# Trials of a minibinder against calexcitin

The target was calexcitin, from Lophotrochozoa.

Target sequence: MAAHQLSDFQRNKILRVFNTFYDCNHDGVIEWDDFELAIKKICNLHSWPTDGKKHNEARATLKLIWDGLRKYADENEDEQVTKEEWLKMWAECVKSVEKGESLPEWLTKYMNFMFDVNDTSGDNIIDKHEYSTVYMSYGIPKSDCDAAFDTLSDGGKTMVTREIFARLWTEYFVSNDRGAKGNHLFGTLKL

Starting binder sequence: QLSPQQREIVERVLSALEKAPEDDLVTFVIRVGGKLYISATTKKDAGNSEAFAREIAAEALRAQ

The predicted pose of the binder on its target:
């Protein structure tokens, strides 16, 4: 295997997240404005009040995530993250993890943030309704959300706890196995 | 006594646990053959680090 190069499958999964969830205006870059839109969407979806605890925590966490992305892409004038910079960041993360290093703290915060966005009831378990509510808001068909959740939860036999979500989240970004359950974490993967 | 492969996994898990904040999840990604073994825990849930690391090594090797 060529050292640390992402496969086409890994690359396509990572770009899907860029295109579906972060590049809201489809101009090929991520800017802080995209994160501001994400904050507004999440707060509206969960009825979190402006300047409330949940809003402020989400904003603080997303700033840490954005700062981590920007440091990776460090062009000293351009507060934009391109598809190429996004891919490079994840390629380095996959390389680091395969060497046995821990995920960087800002990526752990990203994973925890995504779990918290899904877990609107706050009971540390994502149910099907919570899952589908989030991903349908991004335009993913209900049938794809339902099918994905059934895969992630083993037909309802496995509760999607923070620990299980962390495994699935990590699997999405690092696995080259087309059969991995984590491939469907963000809706049924059609690659 | 641990095989060289088991020792490598144990050392990686122990290192990751040592570096982790007390209340954050730690994720372990271990490649065995052509497959990835992925697990996550907190220090609290891991308990005794040596025993936990040995269990993860055994599970990762069994999963291949």
């Amino acid at each position: 295997m060529a050292a640390h190069q992402l496969s086409d499958f890994q690359r396509n999964k990572i770009l899907r997240v860029f295109n579906t969830f972060y590049d809201c205006n489809h101009d090929g870059v991520i800017e802080w404005d995209d994160f501001e839109l994400a904050i507004k969407k999440i707060c509206n979806l969960h009825s979190w009040p402006t300047d409330g605890k949940k809003h402020n925590e989400a904003r603080a966490t997303l700033k840490l995530i954005w700062d981590g992305l920007r440091k990776y892409a460090d062009e000293n004038e351009d507060e934009q993250v391109t598809k190429e910079e996004w891919l490079k960041m994840w390629a380095e993360c996959v390389k680091s993890v395969e060497k046995g290093e821990s995920l960087p703290e800002w990526l752990t915060k990203y994973m925890n943030f995504m779990f918290d966005v899904n877990d609107t009831s706050g009971d540390n378990i994502i149910d099907k309704h919570e899952y589908s509510t989030v991903y349908m808001s991004y335009g993913i068909p209900k049938s794809d959300c339902d099918a994905a959740f059934d895969t992630l939860s083993d037909g309802g036999k496995t509760m999607v706890t923070r620990e299980i979500f962390a495994r699935l989240w990590t699997e999405y970004f690092v696995s080259n196995d087309r059969g991995a359950k984590g491939n469907h974490l963000f809706g049924t993967l059609k690659l | 006594q641990l095989s060289p492969q088991q020792r490598e996994i144990v050392e990686r898990v122990l290192s990751a646990l040592e570096k982790a904040p007390e209340d954050d999840l730690v994720t372990f990604v271990i490649r065995v053959g052509g497959k990835l073994y992925i697990s996550a825990t907190t220090k609290k849930d891991a308990g005794n680090s040596e025993a936990f690391a040995r269990e993860i090594a055994a599970e990762a090797l069994r999963a291949q």

All structures and outcomes here were computed from a model, so they are plausible predictions that no experiment has checked.

## The binder's second strand

Trial 1 made the changes R31Q+I38L+S39E+A40L to the binder, and the calculation strongly disfavored them. In the parent, R31 on the first strand formed a salt bridge with the target's E98, while I38 on the second lay against the target's R167, T170 and E171. Glutamine gave up that charge pairing, and leucine moved the branch point of a well-seated side chain. Either might have mattered, but the variant could not be placed reliably on the target.

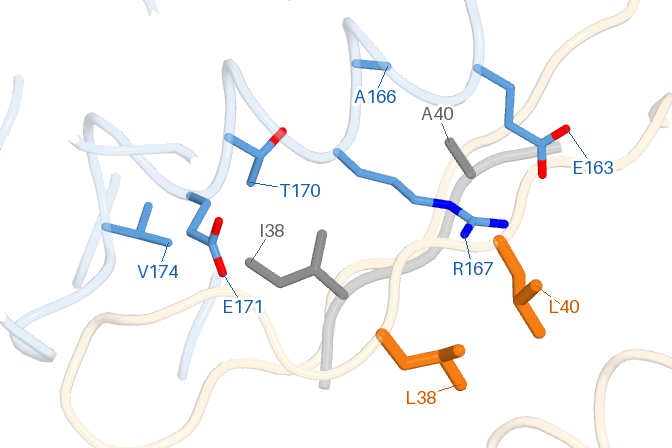
I38L and A40L are laid onto the parent's pose near the target's E163, R167 and T170, with old side chains gray, new ones orange and target residues blue. In every panel, a dashed line is a polar contact in that particular model; a bond that most other predictions lack is treated as absent in the text.

Trial 2, R31S+I38D+S39Y, was expected to be a much weaker binder than the parent. Serine could not replace the salt bridge, and aspartate would have put a negative charge where isoleucine had touched the target's E171. No dependable pose emerged to test these explanations.

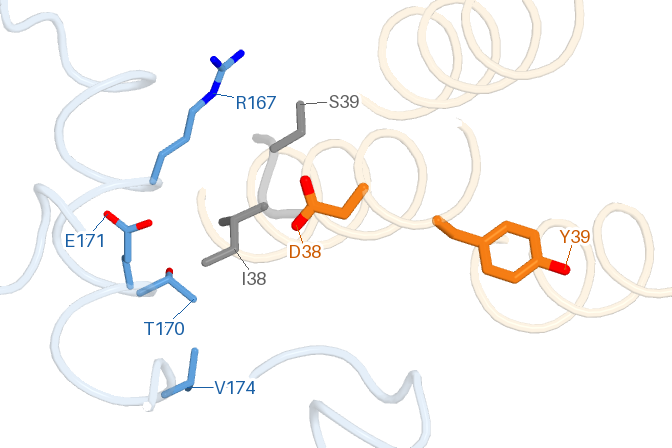
I38D and S39Y are overlaid on the parent's pose beside the target's R167, T170, E171 and V174.

Trial 3 combined A16Q+T42F, which the calculation favored. T42 on the second strand had made no lasting contact, whereas phenylalanine rested against the target's R162 and E163, and the binder's A40 now also settled against E163. Charged side chains have hydrocarbon stems, which probably gave the ring a surface to cover. Q16, on the first helix, only grazed the target's G100, E101 and S102. Both changes were carried forward.

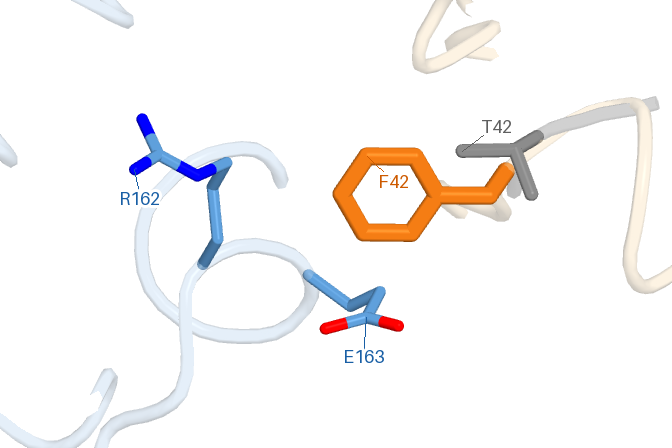
T42F is shown with the target's R162 and E163.

## The binder's face toward V97 and E98

In trial 4, Q16S+V29M+L36R+A40R gave what was expected to be a far weaker binder. The parent's V29 had met the target's V97, L36 had met E98 and V174, and A40 had met E163. Longer side chains at all three positions may have crowded these close fits, although the model found no convincing arrangement.

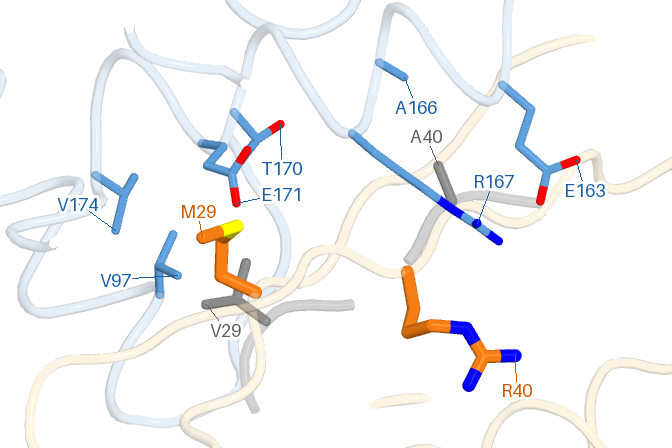
V29M and A40R are shown with target residues including V97, E163 and R167.

Trial 5 introduced R12N+L25E+L36V and was heavily disfavored. R12, on the first helix, had hydrogen-bonded to the backbone of the target's E98, a reach that asparagine might not manage. L25, on the first strand, had leaned on the target's E163 and A166, so glutamate risked repulsion. Valine also shortened the side chain facing the target's V174. The pose became uncertain, leaving these causes unresolved.

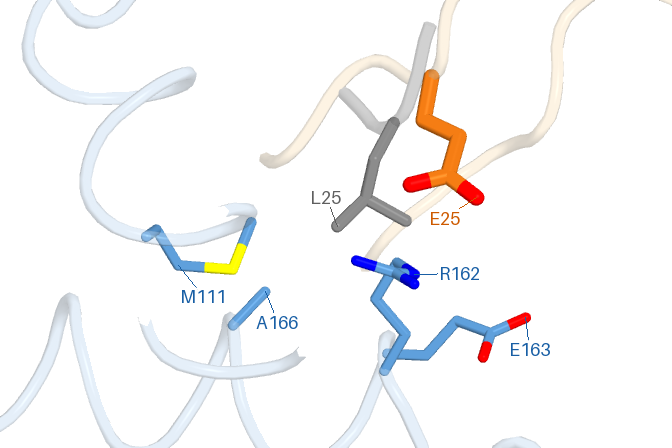
L25E is laid onto the parent's pose among the target's M111, R162, E163 and A166.

Trial 6, L36H+T41V+E55R, was expected to be a stronger binder. Histidine kept leucine's contacts with the target's E98 and V174 and added a hydrogen bond to E98. A ring with polar nitrogens plausibly suited a spot bordered by both an acid and a nonpolar side chain. The binder's Q16 also came to rest against the target's G100. V41, like the threonine before it, only brushed the target's E163, and R55 on the second helix made no lasting contact. H36 offered the clearest explanation, but it was never tested alone, and all three changes entered the parent.

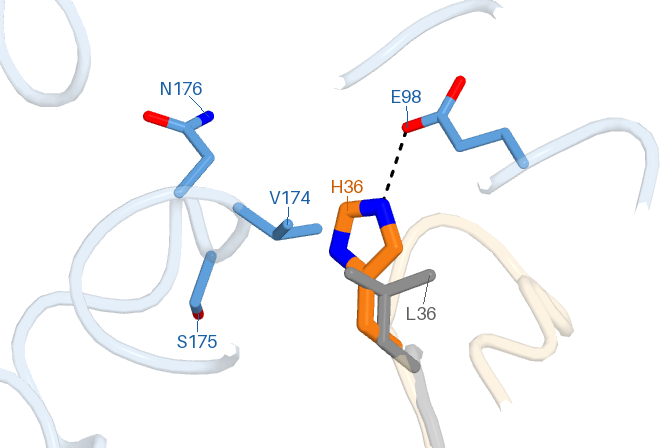
L36H is shown with the target's E98, V174, S175 and N176.

The calculation strongly disfavored trial 7, Q16S+T27I+A40V+F52E. Serine shortened the side chain touching the target's G100, while isoleucine and valine added bulk where T27 had met the target's T170 and A40 had met E163. F52 lay off the interface, though a charge there might have disturbed the binder's own fold. The variant had no trustworthy pose.

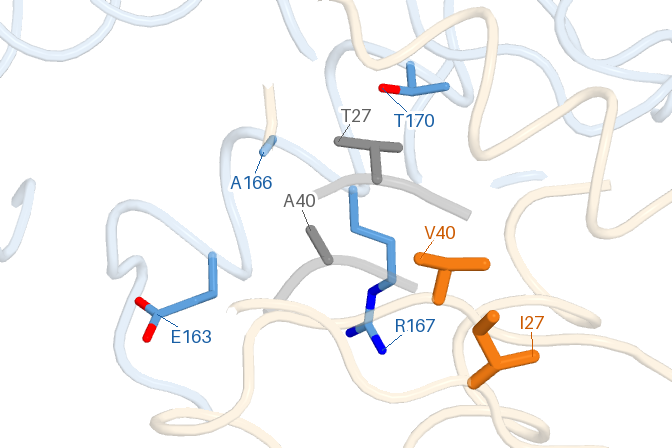
A40V and T27I are overlaid on the parent's pose near the target's E163, A166, R167 and T170.

With R12V+H36R+A40L+F42L, trial 8 was expected to be a much weaker binder. Valine could reproduce neither R12's hydrogen bond to the target's E98 backbone nor, probably, its contact with K99. The rings of H36 and F42, which had covered the target's V174 and R162 respectively, were gone too. Arginine at 36 might have seemed a natural partner for E98, yet neither variant carrying it could be positioned with confidence.

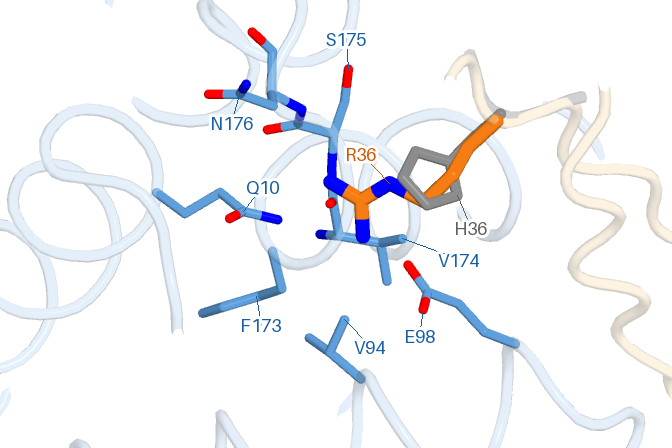
H36R is laid onto the parent's pose near target residues including E98, V174 and N176.

## The strands along the target's R162 to V174 helix

Trial 9 brought E18R+S39N+F42Y+S49E, and the calculation favored it over the parent. S39 had only skimmed the target's R167, but asparagine hydrogen-bonded to it, as did the backbone of the binder's A40. Tyrosine retained the ring contact with the target's E163, though not with R162. The contacts of A40 with E163 and of the binder's L25 with the target's A166 also lapsed, while R18 and E49 stayed off the interface. The hydrogen bonds to R167 may have outweighed these losses. All four changes were kept.

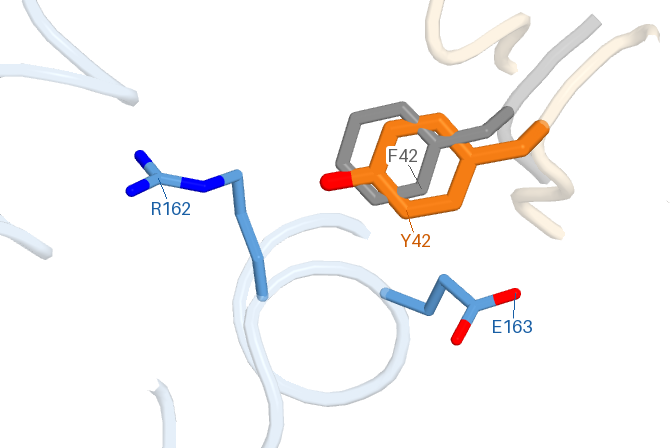
F42Y is shown beside the target's R162 and E163.

Trial 10, L25R+N39M+A40E+Y42W, was disfavored by a wide margin. Methionine lacked the amide with which N39 had engaged the target's R167. Arginine at 25 would have brought a like charge toward the target's R162, and glutamate at 40 would have done the same near E163. Tryptophan enlarged the ring facing E163, but without a credible pose its effect was unclear.

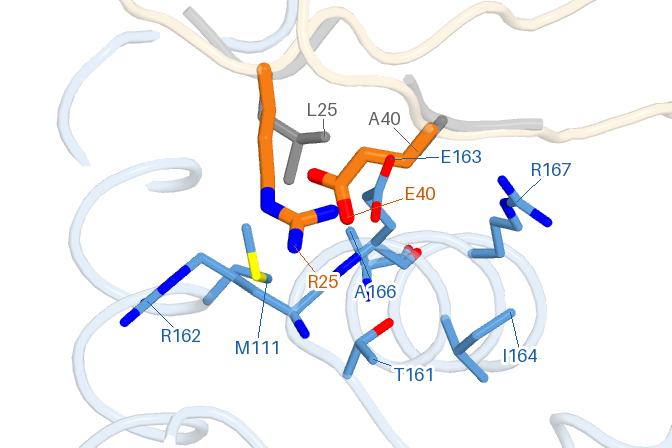
L25R and A40E are overlaid on the parent's pose near target residues including R162, E163 and R167.

Trial 11 changed just L25V+N39D, yet the result was expected to be a far weaker binder. The binder shifted on the target. V25 lost leucine's contacts with the target's R162 and E163, D39 made no steady contact, and the A40 backbone no longer bonded to R167. Aspartate might have been expected to pair with that arginine, but it did not here, and the shorter valine could equally have caused the shift.

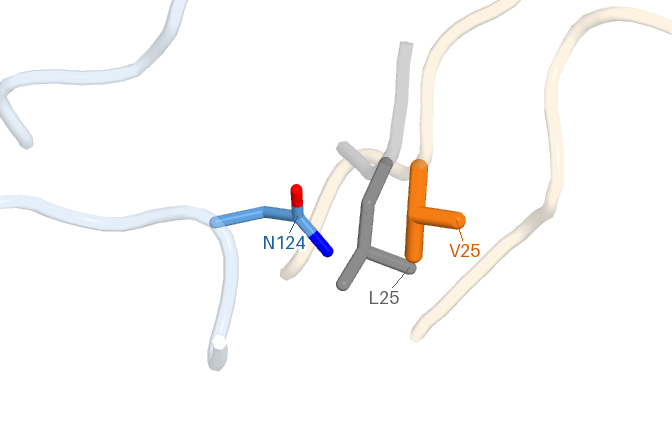
L25V is shown with the old binder laid onto the new pose and the target's N124 drawn.

In trial 12, V29S+K35H+A40F+D45E was strongly disfavored. Serine removed the nonpolar partner of the target's V97, and phenylalanine added a large ring where the binder's backbone approached R167. K35 had made no lasting contact, and glutamate at loop position 45 preserved a negative charge that had sat near the target's E163. The model could not settle on a pose.

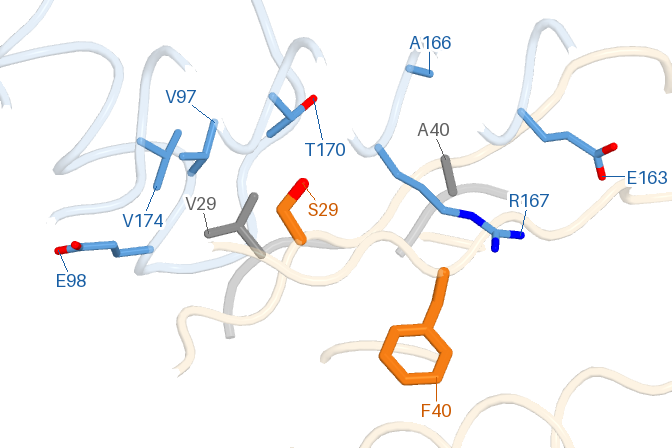
V29S and A40F are laid onto the parent's pose near target residues including V97, E163 and R167.

Trial 13, L25V+V29N+I38L+Y42K, was likewise expected to be a much weaker binder, and its placement was unreliable. Every change altered an existing fit: L25 and Y42 against the target's E163, V29 against V97, and I38 along R167, T170, E171 and V174. Any attraction between lysine and E163 apparently failed to compensate.

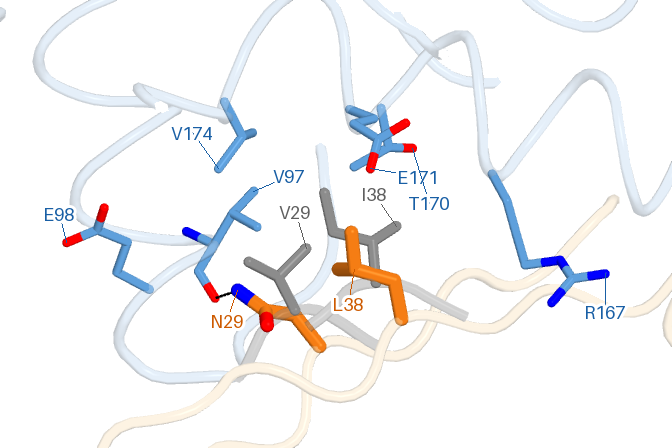
I38L and V29N are shown with target residues including V97, R167, T170 and V174.

The calculation also weighed heavily against trial 14, I38L+A40F+V41R+Y42Q. V41 had no steady contact to lose, but the other changes reshaped the stretch facing the target's R167 and removed the ring from E163. Leucine at 38 and bulk at 40 had each appeared in other disfavored variants, always alongside further changes. Again no pose was secure.

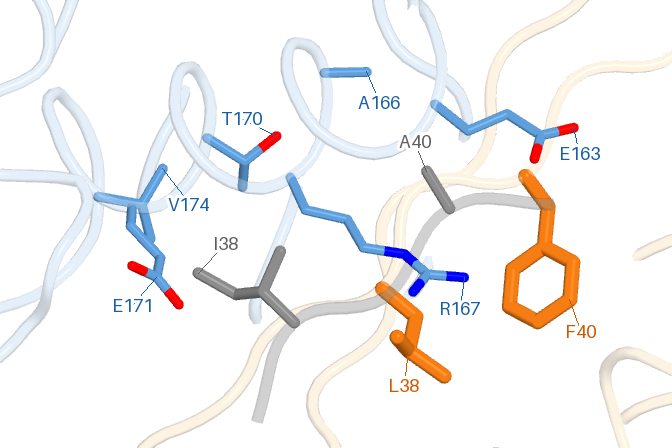
I38L and A40F are shown along the target's helix from E163 to V174.

Trial 15 made Q5E+T27I+Y42E+F52L and was expected to be a far weaker binder. Isoleucine kept T27's contact with the target's T170 and added L103 and A166. E42 still lay against the target's E163 and gained a backbone hydrogen bond with it, while positions 5 and 52 remained off the interface. These contacts did not explain the outcome. Repulsion between the two glutamates, or a cost to the binder's fold, might have contributed.

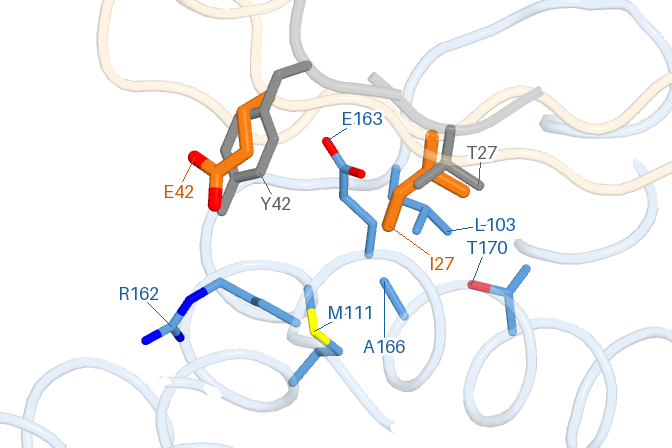
T27I and Y42E are shown with target residues including L103, E163, A166 and T170.

Trial 16, Q16F+K35R+A40F+Y42K, was sharply disfavored. It placed bulky rings where Q16 had touched the target's G100 and where the A40 backbone had bonded to R167, and it replaced the tyrosine lying against E163. K35 had not been a contact. Crowding was a possible cause, but no reliable pose confirmed it.

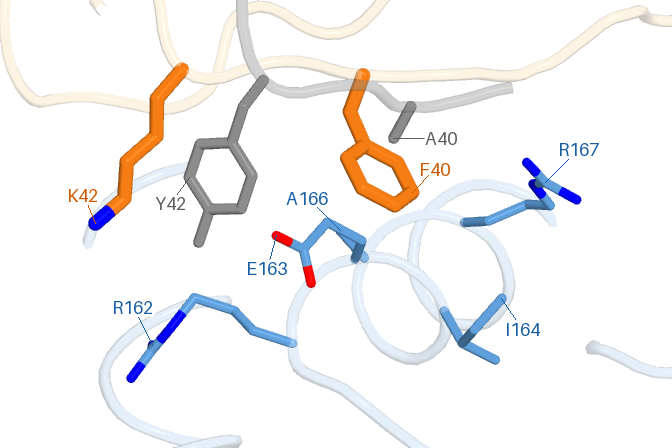
A40F and Y42K are shown near target residues including R162, E163 and R167.

## The whole interface

The best design came from trial 9 and carried A16Q+E18R+L36H+S39N+T41V+T42Y+S49E+E55R. It was expected to be a much stronger binder than the starting design, and its interface was predicted with confidence.

Final binder sequence: QLSPQQREIVERVLSQLRKAPEDDLVTFVIRVGGKHYINAVYKKDAGNEEAFARRIAAEALRAQ

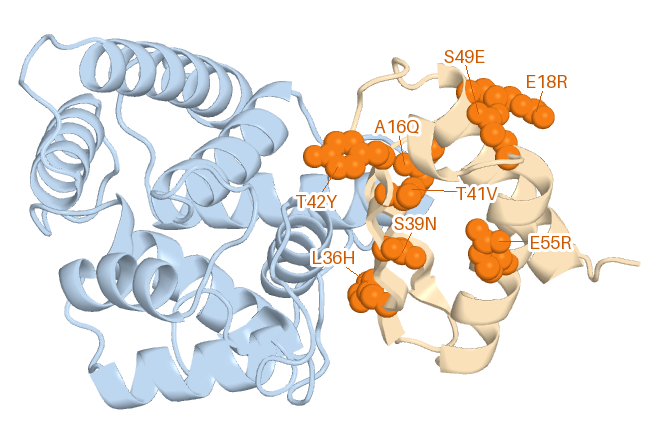
The whole final complex is shown with the target pale blue, the binder pale orange and the side chains that differ from the start as orange spheres.

The predictions favored a binder that laid two strands across the target's R162 to V174 helix and also engaged E98. Along that helix, they favored leucine at binder position 25 against R162 and E163, threonine at 27 against T170, and isoleucine at 38 spanning R167 to V174. The target's R167 was best met by a neutral amide at 39 and the backbone of a small alanine at 40. At 42, phenylalanine or tyrosine suited the surface of E163.

Around the target's E98, the predictions favored the binder's R31 for a salt bridge, H36 for a hydrogen bond combined with contact to V174, and R12 for reaching the backbone. The binder's V29 supplied a compact nonpolar partner for V97, and Q16 rested against G100.

The calculation disfavored every variant that enlarged A40, replaced L25, V29 or I38, or removed R12 or R31. It also disfavored those that added an acid near the target's E163 or swapped the ring at 42 for a charged side chain. Because these changes always came in groups, the warnings were patterns and not isolated effects. Overall, the predictions favored preserving the close nonpolar fits and adding hydrogen bonds to the target's E98 and R167 beside them.